Scientist: A proline stands out in this site, set in a helix on a surface otherwise rich in arginine. It belongs to a winged helix-turn-helix transcriptional regulator from an unclassified Mesorhizobium, and our starting design is a 63-residue minibinder.

The target sequence is: MLPCRICGRSTVVALAEEDRSEKLPSYAASAAGLLAAMGNEKRLLSLFIMAKGEIRVRDLAFRVGLSQPALSQHLVMLRKFDLVAKRRERNTTFYSCTDRALKLIQLLERWVENDMLSDLNP

The starting binder is: FFPENPPDHDDFAYAVFYELDGRLPRFPEEEQREARRYLERWLDDDLDDIRDNARHYLRKYFA

In silico complex, binder last:
């Protein structure tokens, strides 16, 4: 039994979760939109590939198994949420992950990998 | 259908290609002619990808 410095309750103080969960974040709609933009297998695969380096639409479409126009629709969605950036070099457009996308991908990989691999490491 | 000042050239061109893919014969004849004009114009586009796609869809639908 652990005393609480503030309220004098025992170990239950570690469970004073009611105060933290009462306030709804004002950013919930924006966060839901961002998660929805990432909630597609082809879009996630595209992000993983772009995280390793810049790539043209033609090459990315081939790797993820989409037509170039279909991939471009996904890239528009991803750019809308600042997950992908493009730059033009002469006659070619290159796509890459933004810093925001890299951080989100790393977080997702850590969580998914830990759930799938946690039972394999004694 | 065809905006006067599209916000992004690449995005607009690929949107046209996407809408045309598999659907062009079903459009009204005047819309088909307008699509052909865009495709013919894009044969000289600065971007390699846009030129290649314009040639592909011209061959596919307007041989």
């Amino acid at each position: 039994m652990l005393p609480c410095r503030i309220c004098g309750r025992s170990t239950v103080v570690a469970l004073a979760e009611e105060d933290r969960s009462e306030k709804l974040p004002s950013y919930a709609a924006s966060a839901a939109g961002l998660l929805a933009a990432m909630g597609n297998e082809k879009r996630l695969l595209s992000l993983f590939i772009m995280a390793k380096g810049e790539i043209r639409v033609r090459d990315l479409a081939f790797r993820v198994g989409l037509s170039q126009p279909a991939l471009s629709q996904h890239l528009v969605m991803l750019r809308k949420f600042d997950l992908v950036a493009k730059r033009r070099e002469r006659n070619t457009t290159f796509y890459s992950c933004t810093d925001r996308a890299l951080k989100l991908i790393q977080l997702l990989e850590r969580w998914v990998e830990n759930d799938m691999l946690s039972d394999l490491n004694p | 259908f065809f905006p006067e000042n599209p916000p992004d050239h690449d995005d607009f061109a690929y949107a046209v290609f996407y809408e045309l893919d598999g659907r062009l014969p079903r459009f009204p004849e005047e819309e088909q002619r307008e699509a052909r004009r865009y495709l013919e114009r894009w044969l000289d586009d600065d971007l390699d990808d846009i030129r290649d796609n314009a040639r592909h869809y011209l061959r596919k639908y307007f041989a």

How do they fit together?

Colleague: Every structure and outcome here is computed, and none is measured. The binder's first helix lies across the target helix carrying that proline, Pro69. Binder aspartates pair with the target's Arg58, Arg79, Lys86 and Arg88, and a binder loop leading into helix 3 meets the target's Asn91.

Scientist: The first round is Asp10Gln, in the binder's first helix. What happens?

Colleague: Predicted binding is stronger. Asp10 forms a salt bridge with the target's Lys86 and a hydrogen bond to Thr93. Gln10 hydrogen-bonds to Lys86, Thr93 and Tyr95, and also rests against Thr93. The longer, neutral amide may suit these strand residues because it can both donate and accept hydrogen bonds. Elsewhere, the binder's Asp48 gains contact with Asn91 and Thr92, while its Leu47 leaves Thr92. This design becomes the parent, on which further replacements are made.

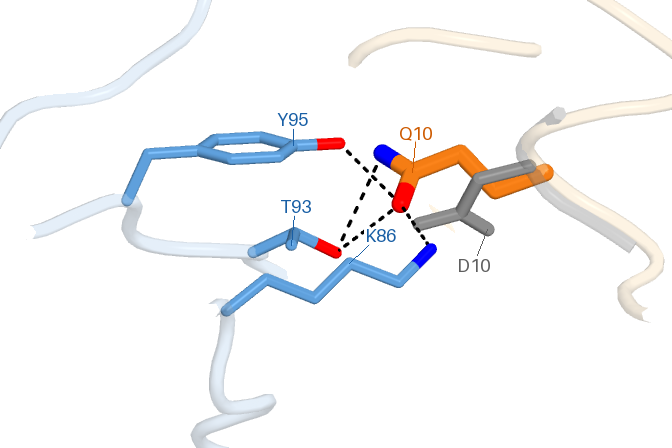
Asp10Gln near the target's Lys86, Thr93 and Tyr95, with the old side chain gray, the new one orange and target residues blue. Dashes in these pictures mark polar contacts in a single prediction; a bond that most other predictions lack is treated as absent in the text.

Scientist: What about Phe17Trp, further along that helix?

Colleague: It is predicted to destabilize the complex severely. Phe17 lies against the target's Pro69, but with tryptophan no reliable binding arrangement emerges, so there are no new contacts to read. The larger indole may be too bulky for the space beside the proline.

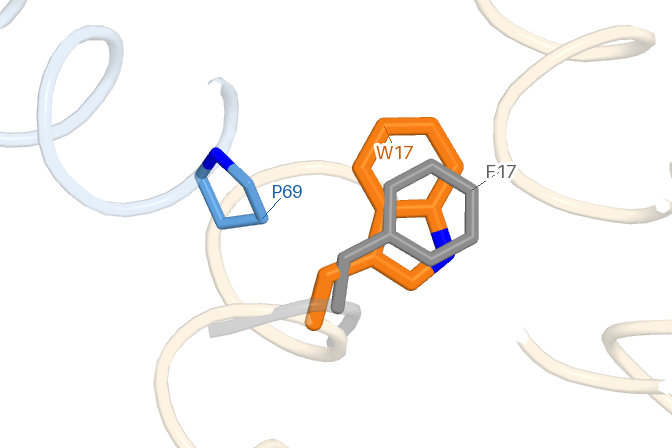
Phe17Trp laid onto the parent's pose, beside the target's Pro69.

Scientist: And Phe17Met at the same position?

Colleague: That is predicted to boost binding. Methionine keeps the contact with Pro69, and a slim, flexible, nonpolar chain may settle against the proline more easily than an aromatic ring. The binder's Asn53 now leans on the target's Gln68, although the hydrogen bonds from Gln10 to Tyr95 and from Asp48 to Thr92 disappear. The parent now carries Gln10 and Met17.

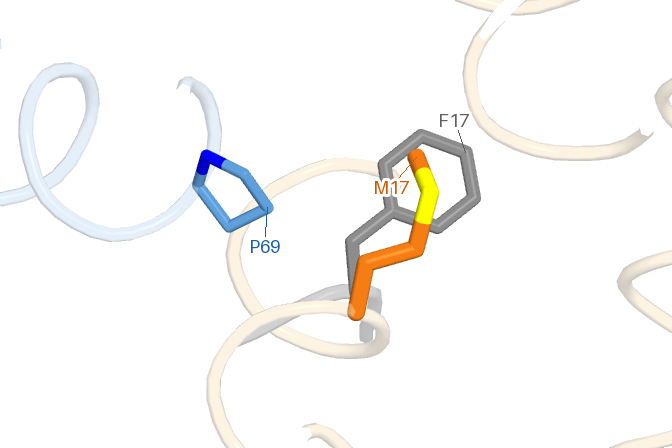
Phe17Met beside the target's Pro69.

Scientist: How does Leu47Arg fare, in the loop before helix 3?

Colleague: Predicted binding is far weaker. Leu47 nestles against the target's Arg88 and Asn91, whereas the arginine variant cannot be placed on the target with confidence. A likely cause is that it brings a positive charge up to Arg88, where leucine offers only a nonpolar surface.

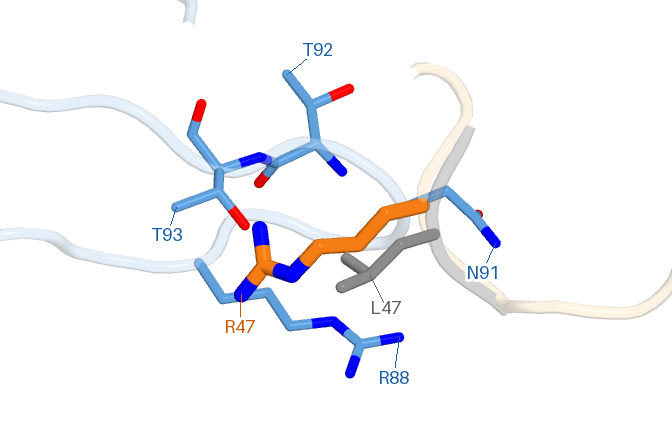
Leu47Arg laid onto the parent's pose, near the target's Arg88, Asn91, Thr92 and Thr93.

Scientist: What does Asp49Arg do, near the start of helix 3?

Colleague: It is predicted to diminish binding sharply. In the parent, Asp49 makes a salt bridge with the target's Arg56, and after the replacement the modelled complex has no dependable geometry. Reversing the charge plausibly turns attraction into repulsion, especially with the target's Arg58 also nearby.

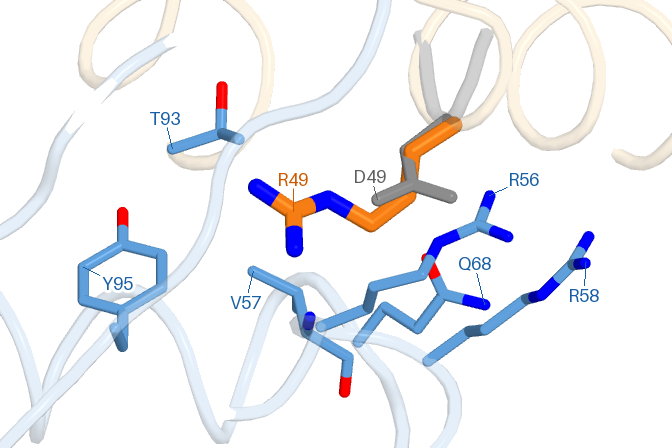
Asp49Arg laid onto the parent's pose, with the target's Arg56, Val57 and Arg58 among the residues drawn.

Scientist: Back in the loop, what comes of Leu47Ile?

Colleague: Weaker binding is predicted. Isoleucine still touches Arg88 but loses Asn91, and the binder's Gln10 gives up its hydrogen bond to Lys86. The side chains are equal in size and similarly nonpolar, so shape seems to matter. Isoleucine branches closer to the backbone and may not span the same surface.

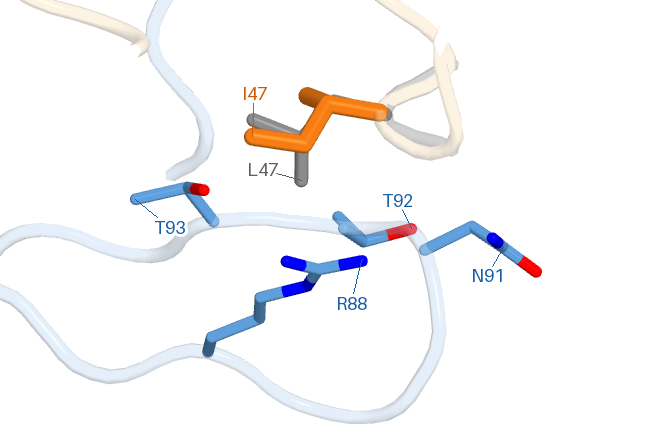
Leu47Ile near the target's Arg88, Asn91, Thr92 and Thr93.

Scientist: And its neighbor, with Asp48Asn?

Colleague: Predicted binding is essentially unchanged. Asp48 hydrogen-bonds to the target's Asn91 backbone to backbone, and Asn48 preserves that bond while resting against Asn91. A main-chain bond needs no particular side chain, which may be why the charge is not missed. The parent keeps Asp48.

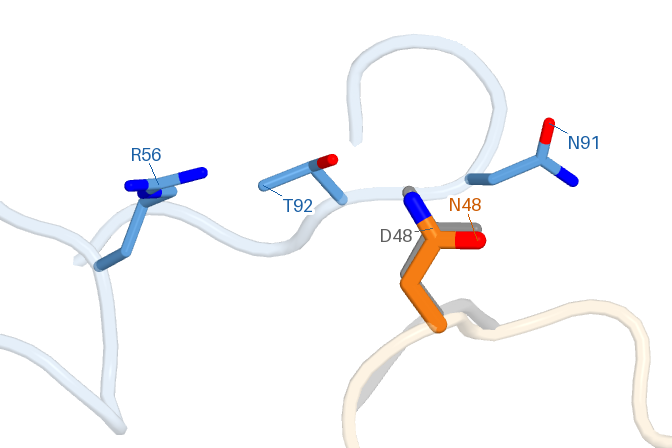
Asp48Asn near the target's Arg56, Asn91 and Thr92.

Scientist: The next round is Asp52Gly, within helix 3. What is the result?

Colleague: The replacement is predicted to destabilize the complex greatly. Asp52 pairs with the target's Arg58, while glycine makes no lasting contact, and the binder's Tyr14 also comes away from Val57. Losing the salt bridge probably hurts, but glycine also tends to loosen helices, and this round cannot separate those effects.

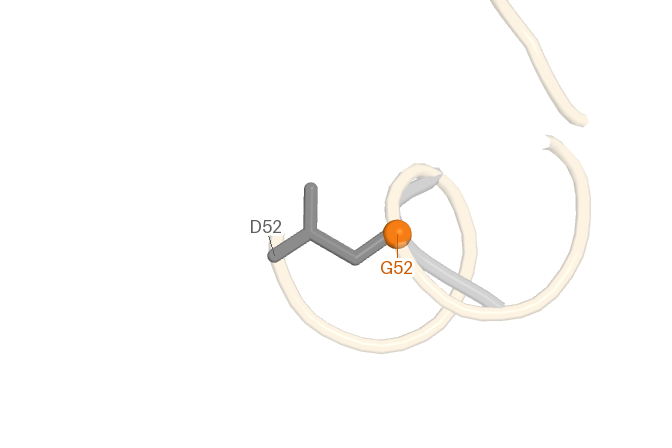
Asp52Gly with the old binder laid onto the new pose, where no target residue is close enough to be drawn.

Scientist: What about Asn53Phe, one residue on?

Colleague: Binding is predicted to be much weaker. Asn53 touches the target's Gln68 and hydrogen-bonds to it. Phenylalanine lies against Gln68 and Pro69 but cannot make that bond, and the binder's Tyr57 loses its own contact with Pro69. The ring seems to remove a polar partner for Gln68 while crowding out an existing contact.

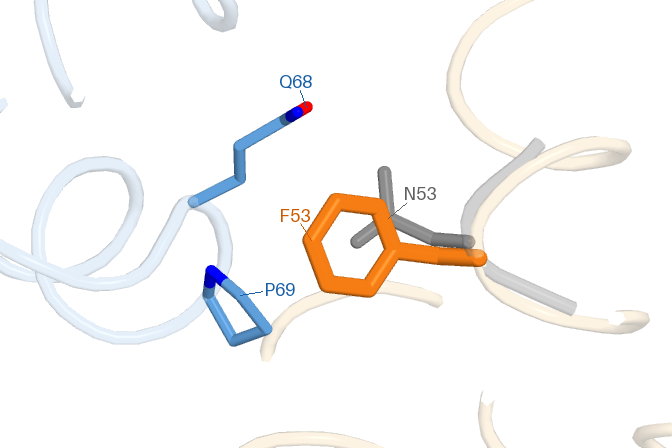
Asn53Phe beside the target's Gln68 and Pro69.

Scientist: How does Asp21His turn out, in the loop after the first helix?

Colleague: It is predicted to diminish binding substantially. Asp21 only grazes the target's Ser67, and His21 sits against Gln73 instead. These contacts do not explain so large a loss. The aspartate might support the binder's own loop or its overall attraction to a positive surface, but that is conjecture.

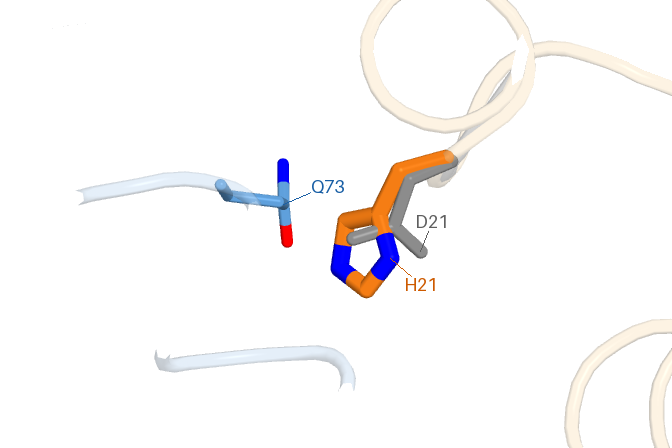
Asp21His with the old binder laid onto the new pose, near the target's Gln73.

Scientist: Suppose position 48 takes an aromatic ring, with Asp48Tyr?

Colleague: The complex is predicted to be about as stable as before. Tyr48 retains the main-chain bond to Asn91 and lies against that residue. The binder's Leu47 picks up contact with Thr92, and its Asp49 with Val57, yet these additions bring no clear benefit. The parent stays as it is.

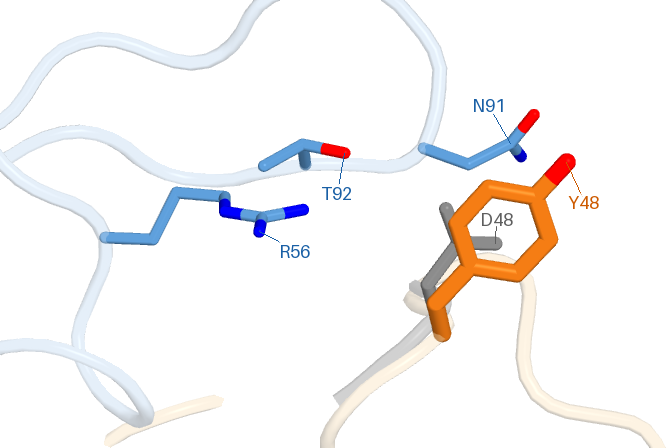
Asp48Tyr near the target's Arg56, Asn91 and Thr92.

Scientist: What follows from Tyr18Leu, in the first helix?

Colleague: This one is predicted to destabilize the complex. Tyr18 covers the target's Pro69, Ala70 and Gln73, and leucine reaches the same residues, so the list of partners doesn't account for the difference. Perhaps a broad, flat ring covers this stretch of helix more fully than a smaller, branched chain.

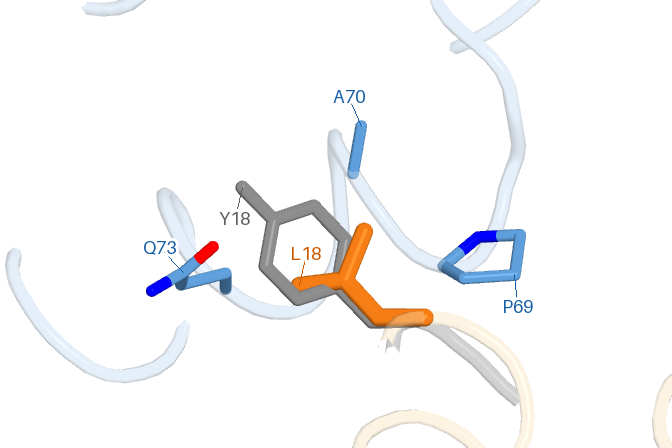
Tyr18Leu beside the target's Pro69, Ala70 and Gln73.

Scientist: And Leu47Lys, in the loop again?

Colleague: Far weaker binding is predicted. Lysine keeps leucine's contact with Asn91, but in place of the packing on Arg88 it puts a positive charge close to that arginine. The binder's Asp49 gains a salt bridge with Arg58, while Asp8 loses Arg79 and Gln10 loses its bond to Lys86 and its packing on Thr93. Repulsion probably shifts the interface, which would fit the Leu47Arg result too.

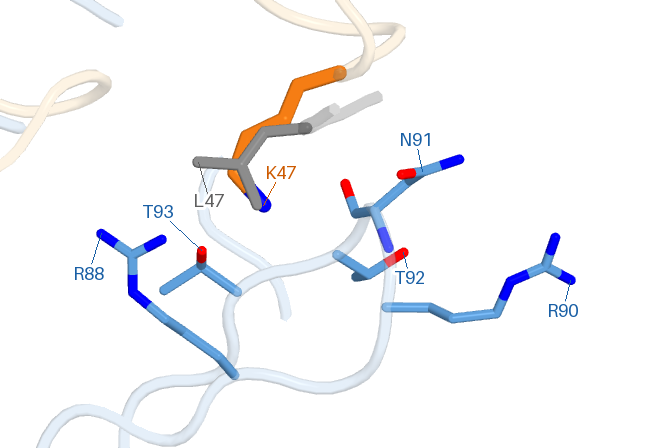
Leu47Lys with the target's Arg88, Arg90 and Asn91 among the residues drawn.

Scientist: What does Asp48Gln give?

Colleague: No appreciable change in predicted binding, so it is not carried forward. Gln48 makes the same backbone hydrogen bond to Asn91. Aspartate, asparagine, tyrosine and glutamine all perform similarly here, suggesting that this position contributes mainly through its main chain.

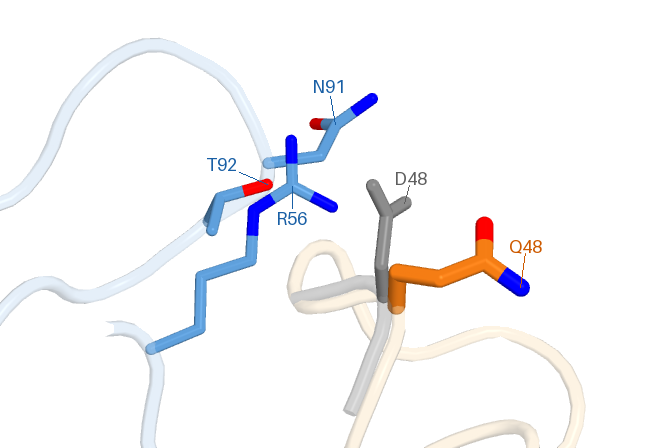
Asp48Gln near the target's Arg56, Asn91 and Thr92.

Scientist: How about Asp49Glu, which lengthens the acidic side chain?

Colleague: Predicted binding stays about level. The salt bridge with Arg56 gives way to hydrogen bonds with the backbone of the target's Val57 and Arg58, along with packing against them. Considering Asp49Arg as well, a negative charge seems to suit this region without needing one exact partner. The parent retains Asp49.

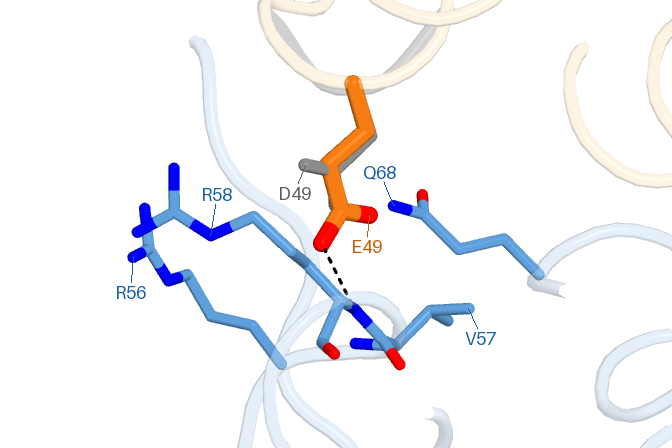
Asp49Glu near the target's Arg56, Val57, Arg58 and Gln68.

Scientist: What happens with Asp11Trp, in the first helix?

Colleague: It is predicted to destabilize the complex drastically. Asp11 sits against the target's Val76 and forms salt bridges with Arg79 and Lys86. With tryptophan, the prediction finds no convincing way to dock the binder. The replacement removes a charge and adds considerable bulk, and either could be responsible.

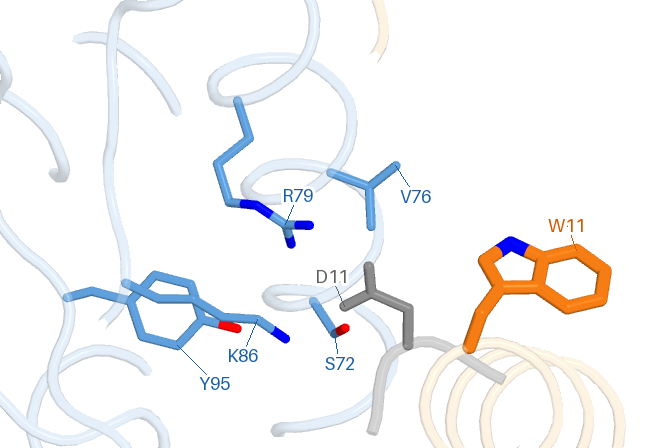
Asp11Trp laid onto the parent's pose, with the target's Val76, Arg79 and Lys86 among the residues drawn.

Scientist: And Asp8Tyr, in the loop leading into that helix?

Colleague: That replacement is predicted to diminish binding. Asp8 also pairs with Arg79 and Lys86, whereas Tyr8 finds no stable partner on the target. The loss is smaller than with Asp11Trp, perhaps because a loop can let an unsuitable ring swing away while Asp11 still serves the basic patch.

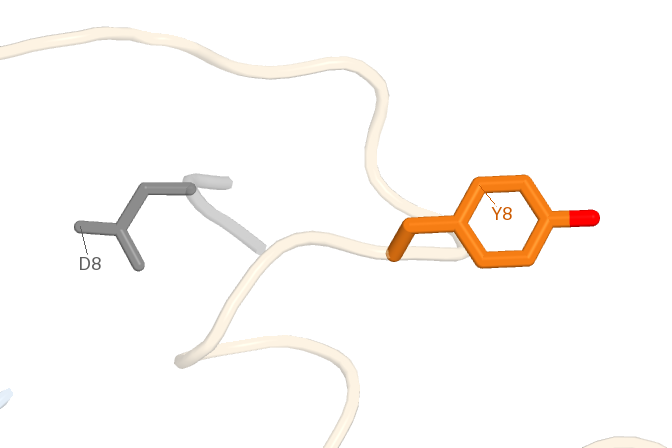
Asp8Tyr with the old binder laid onto the new pose, where no target residue is close enough to be drawn.

Scientist: What does Met17Leu do to the parent?

Colleague: It leaves predicted binding much the same. Leucine rests on Pro69 as methionine does. The binder's Asp48 regains its hydrogen bond to Thr92, while Gln10 loses its bond to Lys86 and Asn53 its packing on Gln68. A medium-sized nonpolar chain appears to be enough here, with no special need for sulfur. Met17 stays.

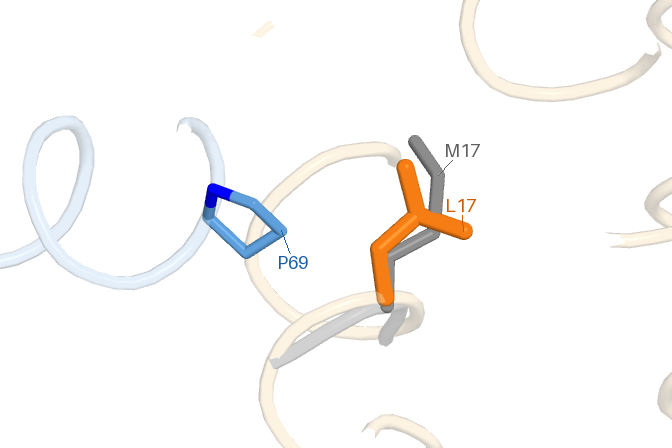
Met17Leu beside the target's Pro69.

Scientist: Which design comes out best overall?

Colleague: The one carrying Asp10Gln and Phe17Met. Its predicted binding is far stronger than the starting design's, and its interface is modelled with confidence.

Its sequence is: FFPENPPDHQDFAYAVMYELDGRLPRFPEEEQREARRYLERWLDDDLDDIRDNARHYLRKYFA

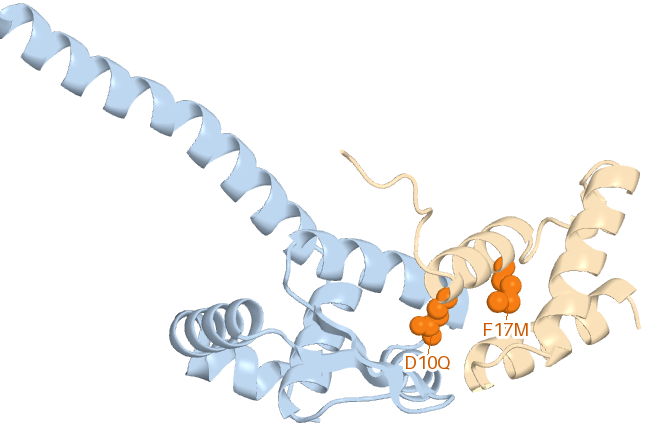
The whole final complex, with the target pale blue, the binder pale orange, and the Asp10Gln and Phe17Met side chains as orange spheres.

Scientist: So what does this target want from a binder?

Colleague: The predictions favor acidic side chains facing its basic residues: binder Asp8 and Asp11 toward Arg79 and Lys86, Asp52 toward Arg58, and aspartate or glutamate at 49. Position 10 is an exception, where glutamine does better than aspartate beside Lys86 and Thr93.

Around the target's Pro69, they favor methionine or leucine at binder position 17 and tyrosine over leucine at 18, with Asn53 hydrogen-bonding to Gln68. Leucine is the best fit tried at 47, against Arg88 and Asn91, while 48 bonds through its backbone and accepts varied side chains. Binder Tyr14 on the Pro69 helix, Asp46 on Arg88 and Tyr57 on Pro69 also belong to the modelled interface, though no replacement tests them.

The predictions argue against positive charge at 47 or 49, tryptophan at 11 or 17, tyrosine at 8, phenylalanine at 53 and glycine at 52. They also favor keeping Asp21 over histidine, even though it makes so little contact with the target.